# A nanobody against a bacterial phosphoesterase

How do you cover a greasy patch that is ringed with negative charge? That is the problem posed by this site on a bacterial phosphoesterase, where methionine and leucine sit on a helix among aspartates and glutamates. The nonpolar side chains favor burial, while the carboxylates need water or hydrogen-bonding partners. Every structure and outcome here comes from computer prediction, and none from the bench.

Here is the target: MSDASLVIGLISDTHGQVRADVHRALGGVAFILHAGDVCGDEVLMELDLIAPTIAVRGNCDDPDHPRLVRAIERVERGVRIHVSHGHELGVPTVDRLLAAYDADVIVYGHTHRPLFARAGARLVVNPGAAGPRRFDIVPSVARLTIGAGGAVDVELVELSA

And here is the starting nanobody: QVQLVESGGGLVQAGGSLKVSCAASGRDLRIYLVAWFRQAPGKEREFVSGIYDDGSTFYADSVKGRFTISRDNTKNTVSLQMDSLKPEDTAVYYCAARVEELYGTSPLSPSLYWGQGTQVTVSS

Computed backbone of the complex, before any changes:
Amino acid sequence: MSDASLVIGLISDTHGQVRADVHRALGGVAFILHAGDVCGDEVLMELDLIAPTIAVRGNCDDPDHPRLVRAIERVERGVRIHVSHGHELGVPTVDRLLAAYDADVIVYGHTHRPLFARAGARLVVNPGAAGPRRFDIVPSVARLTIGAGGAVDVELVELSA
Amino acid sequence: QVQLVESGGGLVQAGGSLKVSCAASGRDLRIYLVAWFRQAPGKEREFVSGIYDDGSTFYADSVKGRFTISRDNTKNTVSLQMDSLKPEDTAVYYCAARVEELYGTSPLSPSLYWGQGTQVTVSS
């Protein structure tokens, strides 16, 4: 019964847009963690339709927005998850993120570049930017899977539209 | 078992008005939010409007000021009043909702449900 995987949606830097393909890419996830630069309440509404959504504040977000927090810290099946936008560190490098946050999975945004890096048992994830297409950057999200034994895997999902 | 049923679509002249409705059928439901989407031939489905259980509403820029979403407190029904219709509003309109069944043997709750769609055609 309890051996089913937990799948969490990771999304960042939507900048006021939820691409139609996000509904496919994050379909079936248990909940969504948004790593900041939401830039519109409409984004939260569309994501809430897909799954319950928790979001951090990025540098473009209203600092007084009642739904946005500075960071998310959660434990899922014994896996500690930290989410922040990363702009608080200036240039959010893997080394700086690992030094700043004591978690098993560290999720961030800000750079608009997808990144998956392992440091021992720890994972640093940027799901990429999901919002308006930049000239040379393919929009993306990620799916974080936690197995019954706490094994962690992450999959990048590129968005076509 | 939860079903969403759209109604109220049809043919209307440009500049006219139409009201589409979405009714949720099922026993002892909690409806967290309802959203309308539309899809024109050859185009991707797009968000139109949404309403949360607390009454908060949101609109796509293309319909802001012309469309009004509302919830009927006495029925499990959400309506979209569409005024000042344009030919580019022609589409199949779908409702989608996150719904929790409050009892029974449902495997997962809350869940996402989609309606079958209702055609809206705006003639020039």

Numbering runs sequentially along each chain, with no antibody scheme, and all mutations are in the nanobody. At the outset, its CDR loops and framework residues F37 and F47 gather around target M45, E46, D48 and L49. We compare each mutant with the working design, the best one so far.

## R98N + L112G

We begin in CDR3, where R98 and L112 both rest against target L49. Shortening the two together is predicted to be very harmful, and the nanobody has no reliable placement on the target. Stripping away so much side chain probably uncovers L49, though we cannot divide the blame between the mutations.

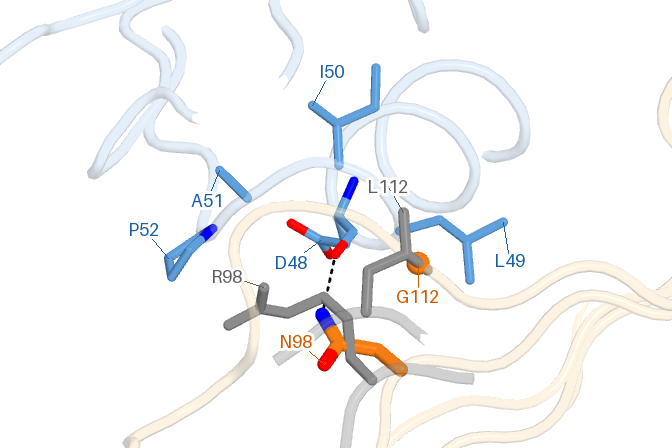
R98N + L112G beside target D48 through P52, with old side chains in gray, new ones in orange and target residues in blue. Each close-up shows one of several predicted models, with close polar atoms joined by dashes; only those that persist from model to model count as bonds in the text.

## L33M + Y52F

L33, in CDR1, touches target M45, D48 and L49. Y52, in CDR2, lies against M45 and D48 and hydrogen-bonds to target D48 and R67.

These look like conservative swaps, yet the pair is predicted to be severely harmful, leaving the binding mode uncertain. Phenylalanine lacks tyrosine's hydroxyl, and methionine is longer and more flexible than leucine. Either could matter.

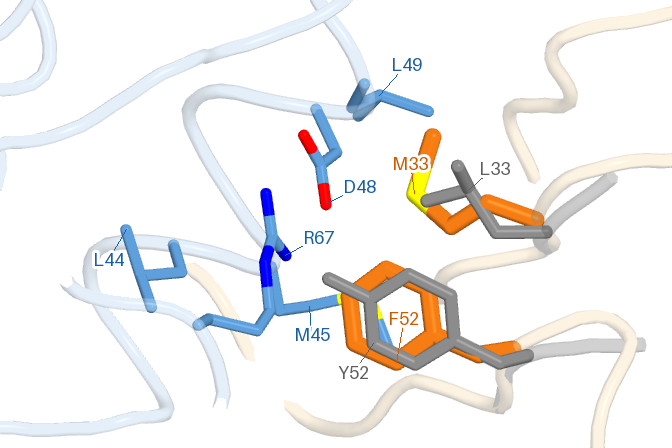
L33M + Y52F, overlaid near target M45, D48, L49 and R67.

## L33T + L112I

Now both leucines that touch target L49 change, including L33 with its additional reach to M45 and D48. The prediction is again strongly harmful, with no dependable pose. Both replacements branch close to the backbone, and threonine is also shorter and more polar, so the fit around L49 may suffer from either side.

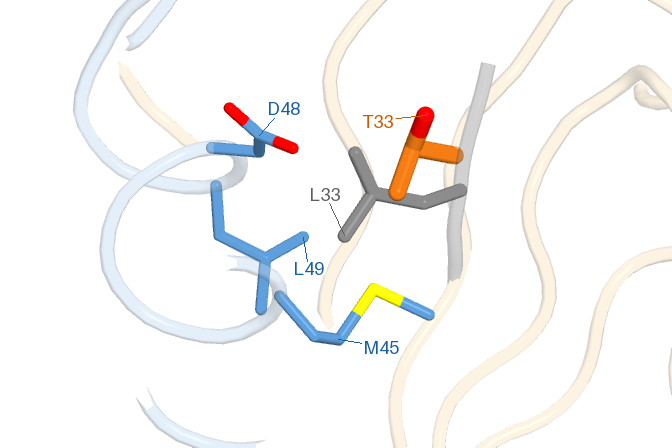
L33T shown with target M45, D48 and L49.

## A96L

A96, at the base of CDR3, meets target L49 with just a methyl group. What happens if we give it more hydrocarbon?

Leucine is predicted to be highly harmful, and no convincing complex forms. Since this is a single mutation, we know which position is responsible. The likely explanation is that the space beside L49 is already full.

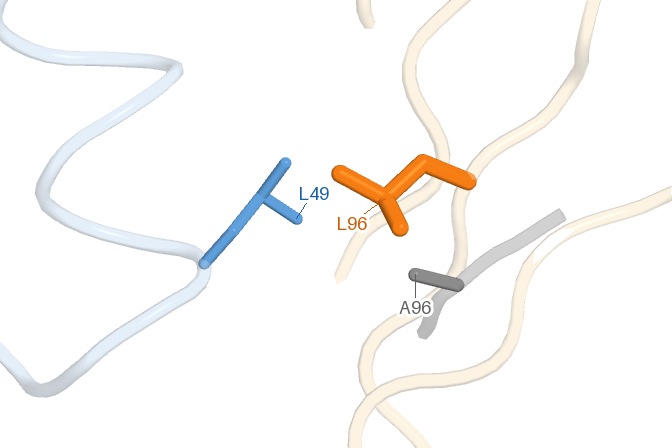
A96L next to target L49.

## G104P

Further along CDR3, G104 makes no consistent contact with the target. Proline here is predicted to be helpful, and G104P enters the working design.

The proline has no consistent contact at this stage either, so direct packing does not explain the gain. Replacing the most flexible residue with the most constrained one may steady the loop in a useful shape.

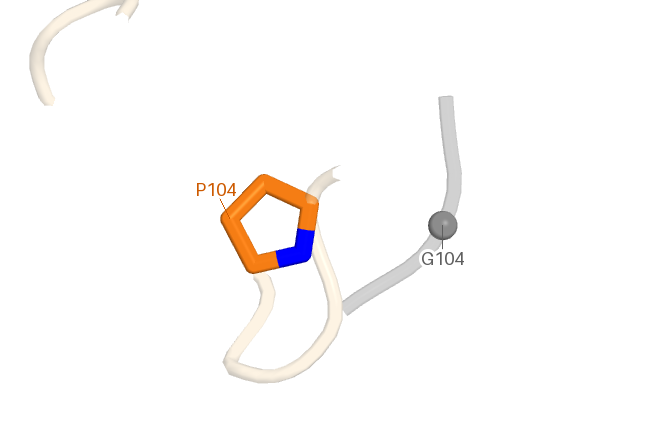
G104P in an overlay of the two designs, with no target residue near enough to draw.

## Y52S + R98V

In the updated working design, R98 hydrogen-bonds to the backbone of target L49 and I50 while still leaning on L49. Y52 retains its bonds to target D48 and R67.

Changing both is predicted to be very harmful, and the pose becomes unreliable. Valine has no side-chain hydrogen-bond donor, and serine probably holds its hydroxyl too close to the backbone to stand in for tyrosine.

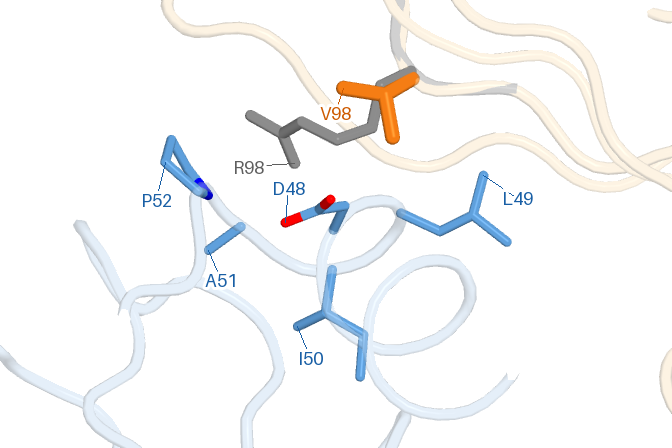
R98V, overlaid beside target D48 through P52.

## F58W

F58, in CDR2, lies against target D41 and M45. Enlarging it to tryptophan is predicted to be harmful, though less drastically than the earlier losses.

The nanobody stays docked, and W58 touches the same two residues. The larger ring gains no new partner and may simply crowd this edge of the site.

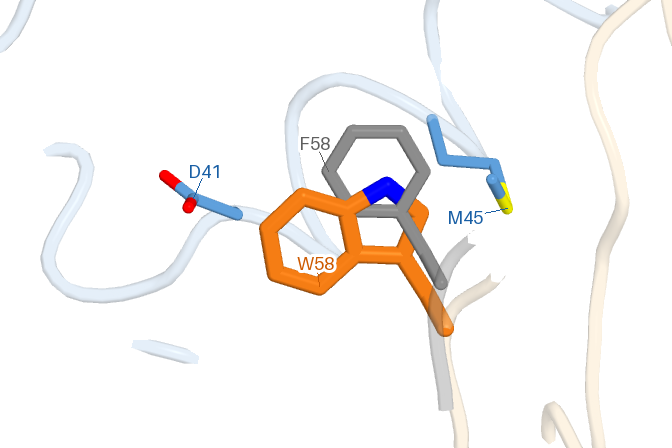
F58W against target D41 and M45.

## Y52D

Here Y52 changes alone, giving up the side chain that covers target M45 and bonds to D48 and R67. Aspartate is predicted to be severely harmful, with no trustworthy placement.

You might imagine a salt bridge to R67. But aspartate is short, offers M45 little nonpolar surface and would put negative charge near D48, all plausible costs.

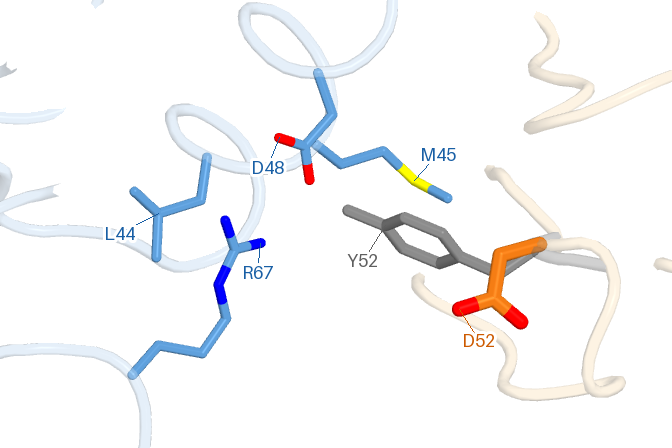
Y52D, overlaid near target L44, M45, D48 and R67.

## I51L + R98Q

The nanobody's I51, in CDR2, only grazes target M45, whereas R98 bonds to the backbone of target L49 and I50. Together these mutations are predicted to be strongly harmful, and the docking is unresolved.

Glutamine can donate hydrogen bonds, but it lacks arginine's reach and charge. That makes R98Q a reasonable suspect, although I51L could also disturb its own loop.

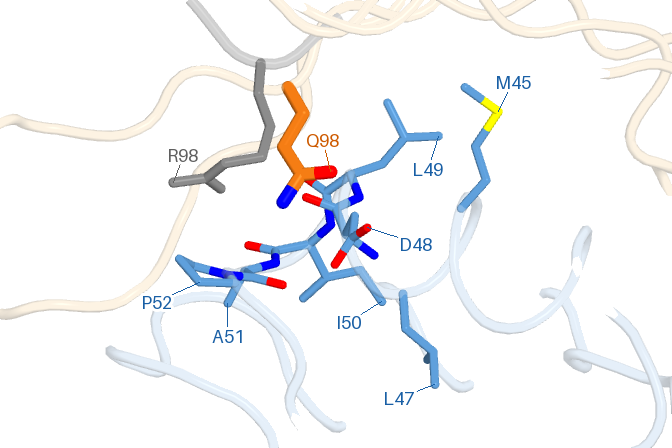
R98Q, overlaid near target M45 and L47 through P52.

## Y52H + L112W

This mutant alters Y52, the partner of target M45, D48 and R67, along with L112, which touches L49. A very harmful result is predicted, without a well-defined complex.

Histidine is aromatic and polar, but may fall short of where the tyrosine hydroxyl reaches. Tryptophan may be too bulky beside L49. The pair cannot separate those ideas.

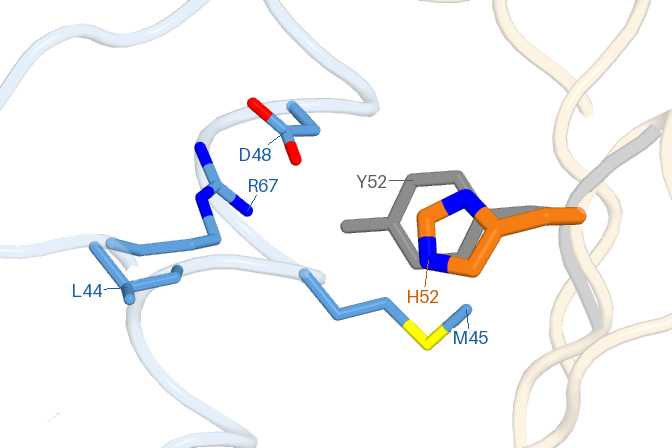
Y52H, overlaid with target L44, M45, D48 and R67.

## L33F

We return to L33, nestled against target M45, D48 and L49, and change only that residue. Phenylalanine is predicted to be highly harmful, and confidence in the pose collapses.

Being hydrophobic is evidently not enough. This spot seems to select for shape, and a broad, flat ring may not fit where leucine does.

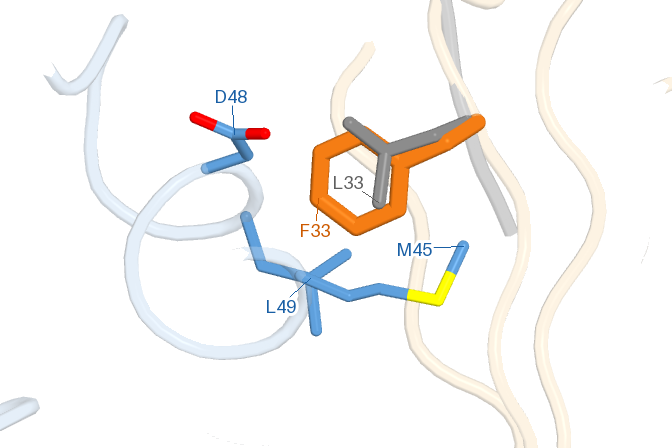
L33F, overlaid beside target M45, D48 and L49.

## L112V

L112, resting on target L49, now loses a single carbon. This small change is predicted to be very helpful, and the working design takes on L112V.

V112 touches both L49 and I50 of the target. Elsewhere, nanobody E44 picks up target A20, while nanobody A35 loses L49. A compact side chain may let the surfaces settle together differently. Glycine, isoleucine and tryptophan appeared here only alongside other mutations, so their individual effects remain unknown.

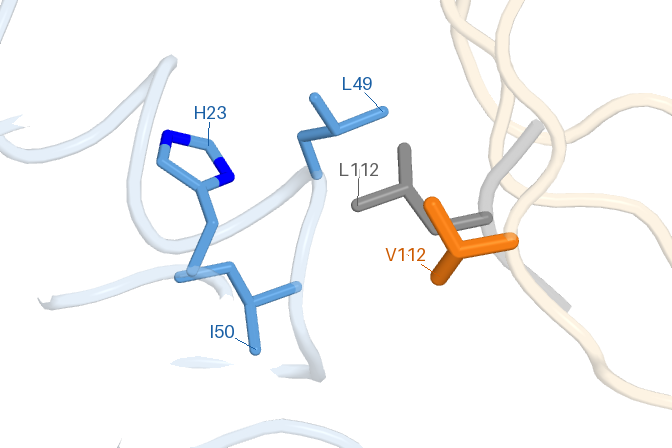
L112V among target H23, L49 and I50.

## L33R + F58Y

At this point L33 touches target D48 and L49, and F58 touches D41 and M45. Making both more polar is predicted to be severely harmful, leaving no credible docking arrangement.

Arginine might seem a natural partner for D48, but it would also bring a long, charged side chain up against L49. That is a likely cost, though the added hydroxyl at position 58 could contribute.

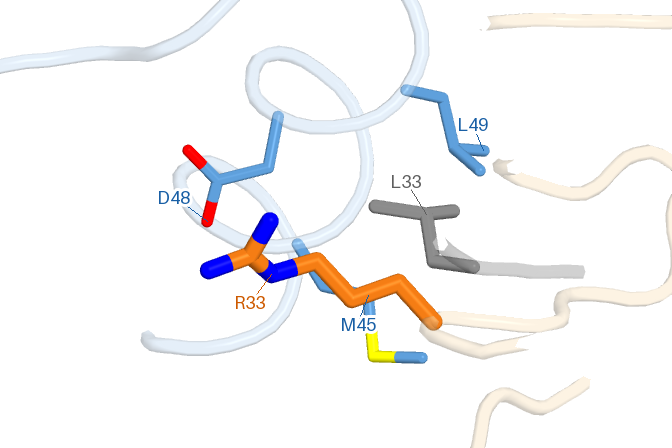
L33R near target M45, D48 and L49.

## F58A

Next we remove the ring of F58, which lies on target D41 and M45. Alanine is predicted to be helpful, so F58A is carried forward.

A58 keeps both neighbors and adds target E42. Nanobody F47 gains target E46, while nanobody W114 loses target H23. Taken with the tryptophan result, this suggests that less bulk lets this edge approach the helix more closely.

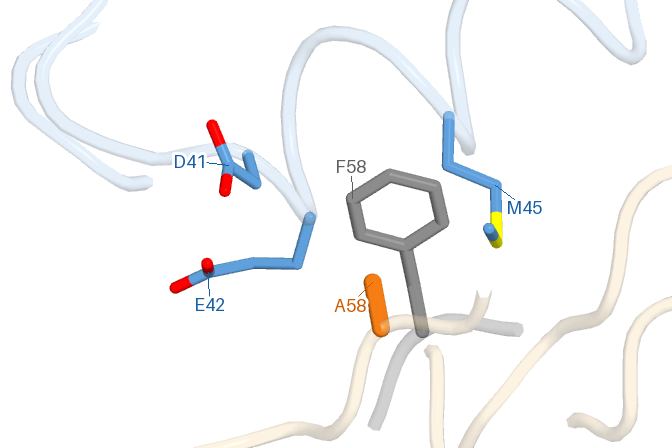
F58A beside target D41, E42 and M45.

## S109P

S109, in CDR3, has no lasting contact with the target. Proline is predicted to be harmless but no real improvement, and the working design stays as it is. P109 finds no lasting partner either, so the loop seems simply to tolerate it.

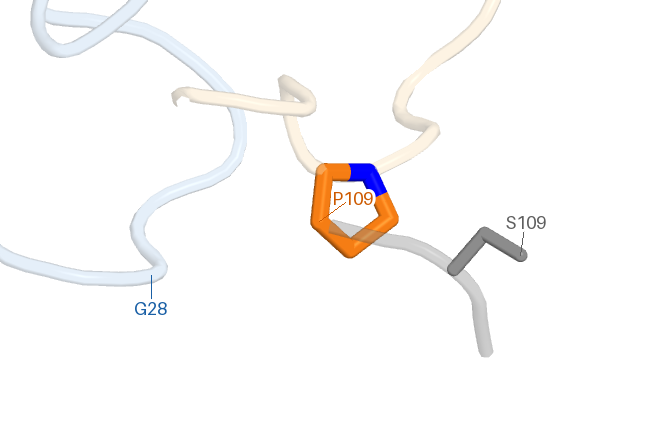
S109P, overlaid near target G28.

## D53S + S109P

Now the same proline comes with a CDR2 mutation at D53, which, like S109, has no regular target contact. The combination is predicted to be helpful, and both mutations join the working design.

S53 remains without a regular partner, but P109 now touches target G28. Nanobody E44 gains target A161, and R98 gains a contact with target A51 and a hydrogen bond to the L49 backbone.

Because S109P alone makes little difference, D53S appears to matter, by itself or in cooperation with the proline. Removing negative charge near an acidic surface could help, although we have no mutant with D53S alone.

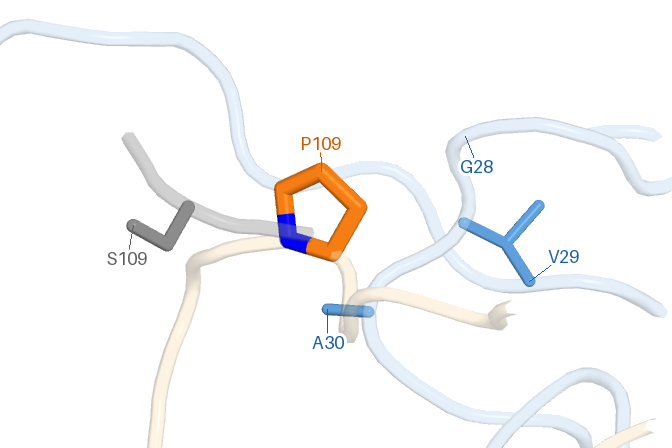
D53S + S109P, in an overlay showing position 109 near target G28, V29 and A30.

## Y52F + S106F

Y52 still covers target M45 and bonds to D48 and R67, while S106, in CDR3, just brushes target A30. Phenylalanine at both positions is predicted to be very harmful, with no reliable pose, and we keep the working design.

The missing hydroxyl is again a suspect, as it is in L33M + Y52F. A new ring at position 106 could also clash, so the hydroxyl's role remains an inference.

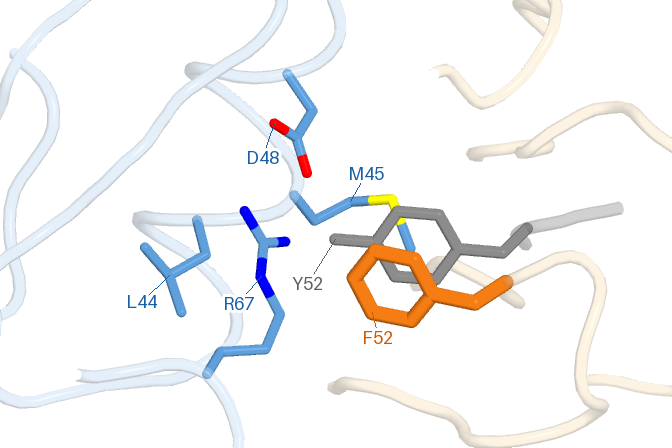
Y52F beside target L44, M45, D48 and R67.

## The resulting design

The best design combines D53S + F58A + G104P + S109P + L112V. It is predicted to be much better than the starting nanobody, with a confidently modelled interface.

Its sequence is: QVQLVESGGGLVQAGGSLKVSCAASGRDLRIYLVAWFRQAPGKEREFVSGIYSDGSTAYADSVKGRFTISRDNTKNTVSLQMDSLKPEDTAVYYCAARVEELYPTSPLPPSVYWGQGTQVTVSS

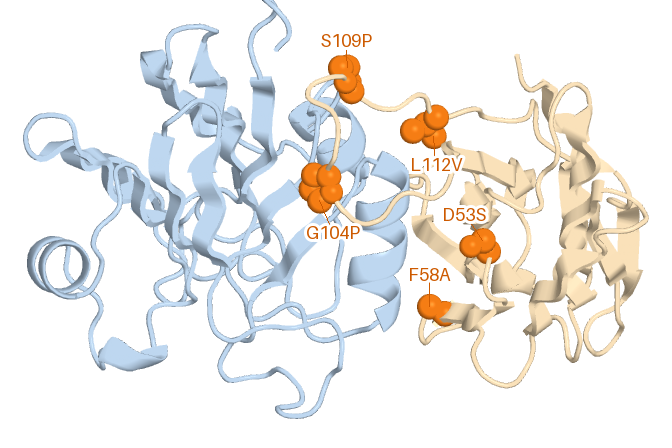
The whole final complex, with the target in pale blue, the nanobody in pale orange and side chains that differ from the start as orange spheres.

## What this target wants

The predictions favor a closely fitted nonpolar surround for target M45 and L49. On the nanobody, that means leucine at 33, a small alanine at 96 and a compact valine at 112. Framework F37 and F47 complete the cover, although neither is varied here. Beside target D41, E42 and M45, position 58 does better with alanine than with a ring.

They also favor keeping two polar anchors. Y52 combines an aromatic surface for target M45 with hydrogen bonds to D48 and R67. R98 reaches the target backbone, at D48 and L49 in the final model. Every mutant replacing either fares badly, though R98 is never changed alone.

Around that core, the models prefer proline at 104, which ends up against target F31, P52 and I54, and serine at 53 paired with proline at 109. What they advise against is extra bulk at 33, 58 or 96, and negative charge at 52. Against this site, the predicted gains come from keeping the anchors, trimming selected side chains and probably stiffening CDR3.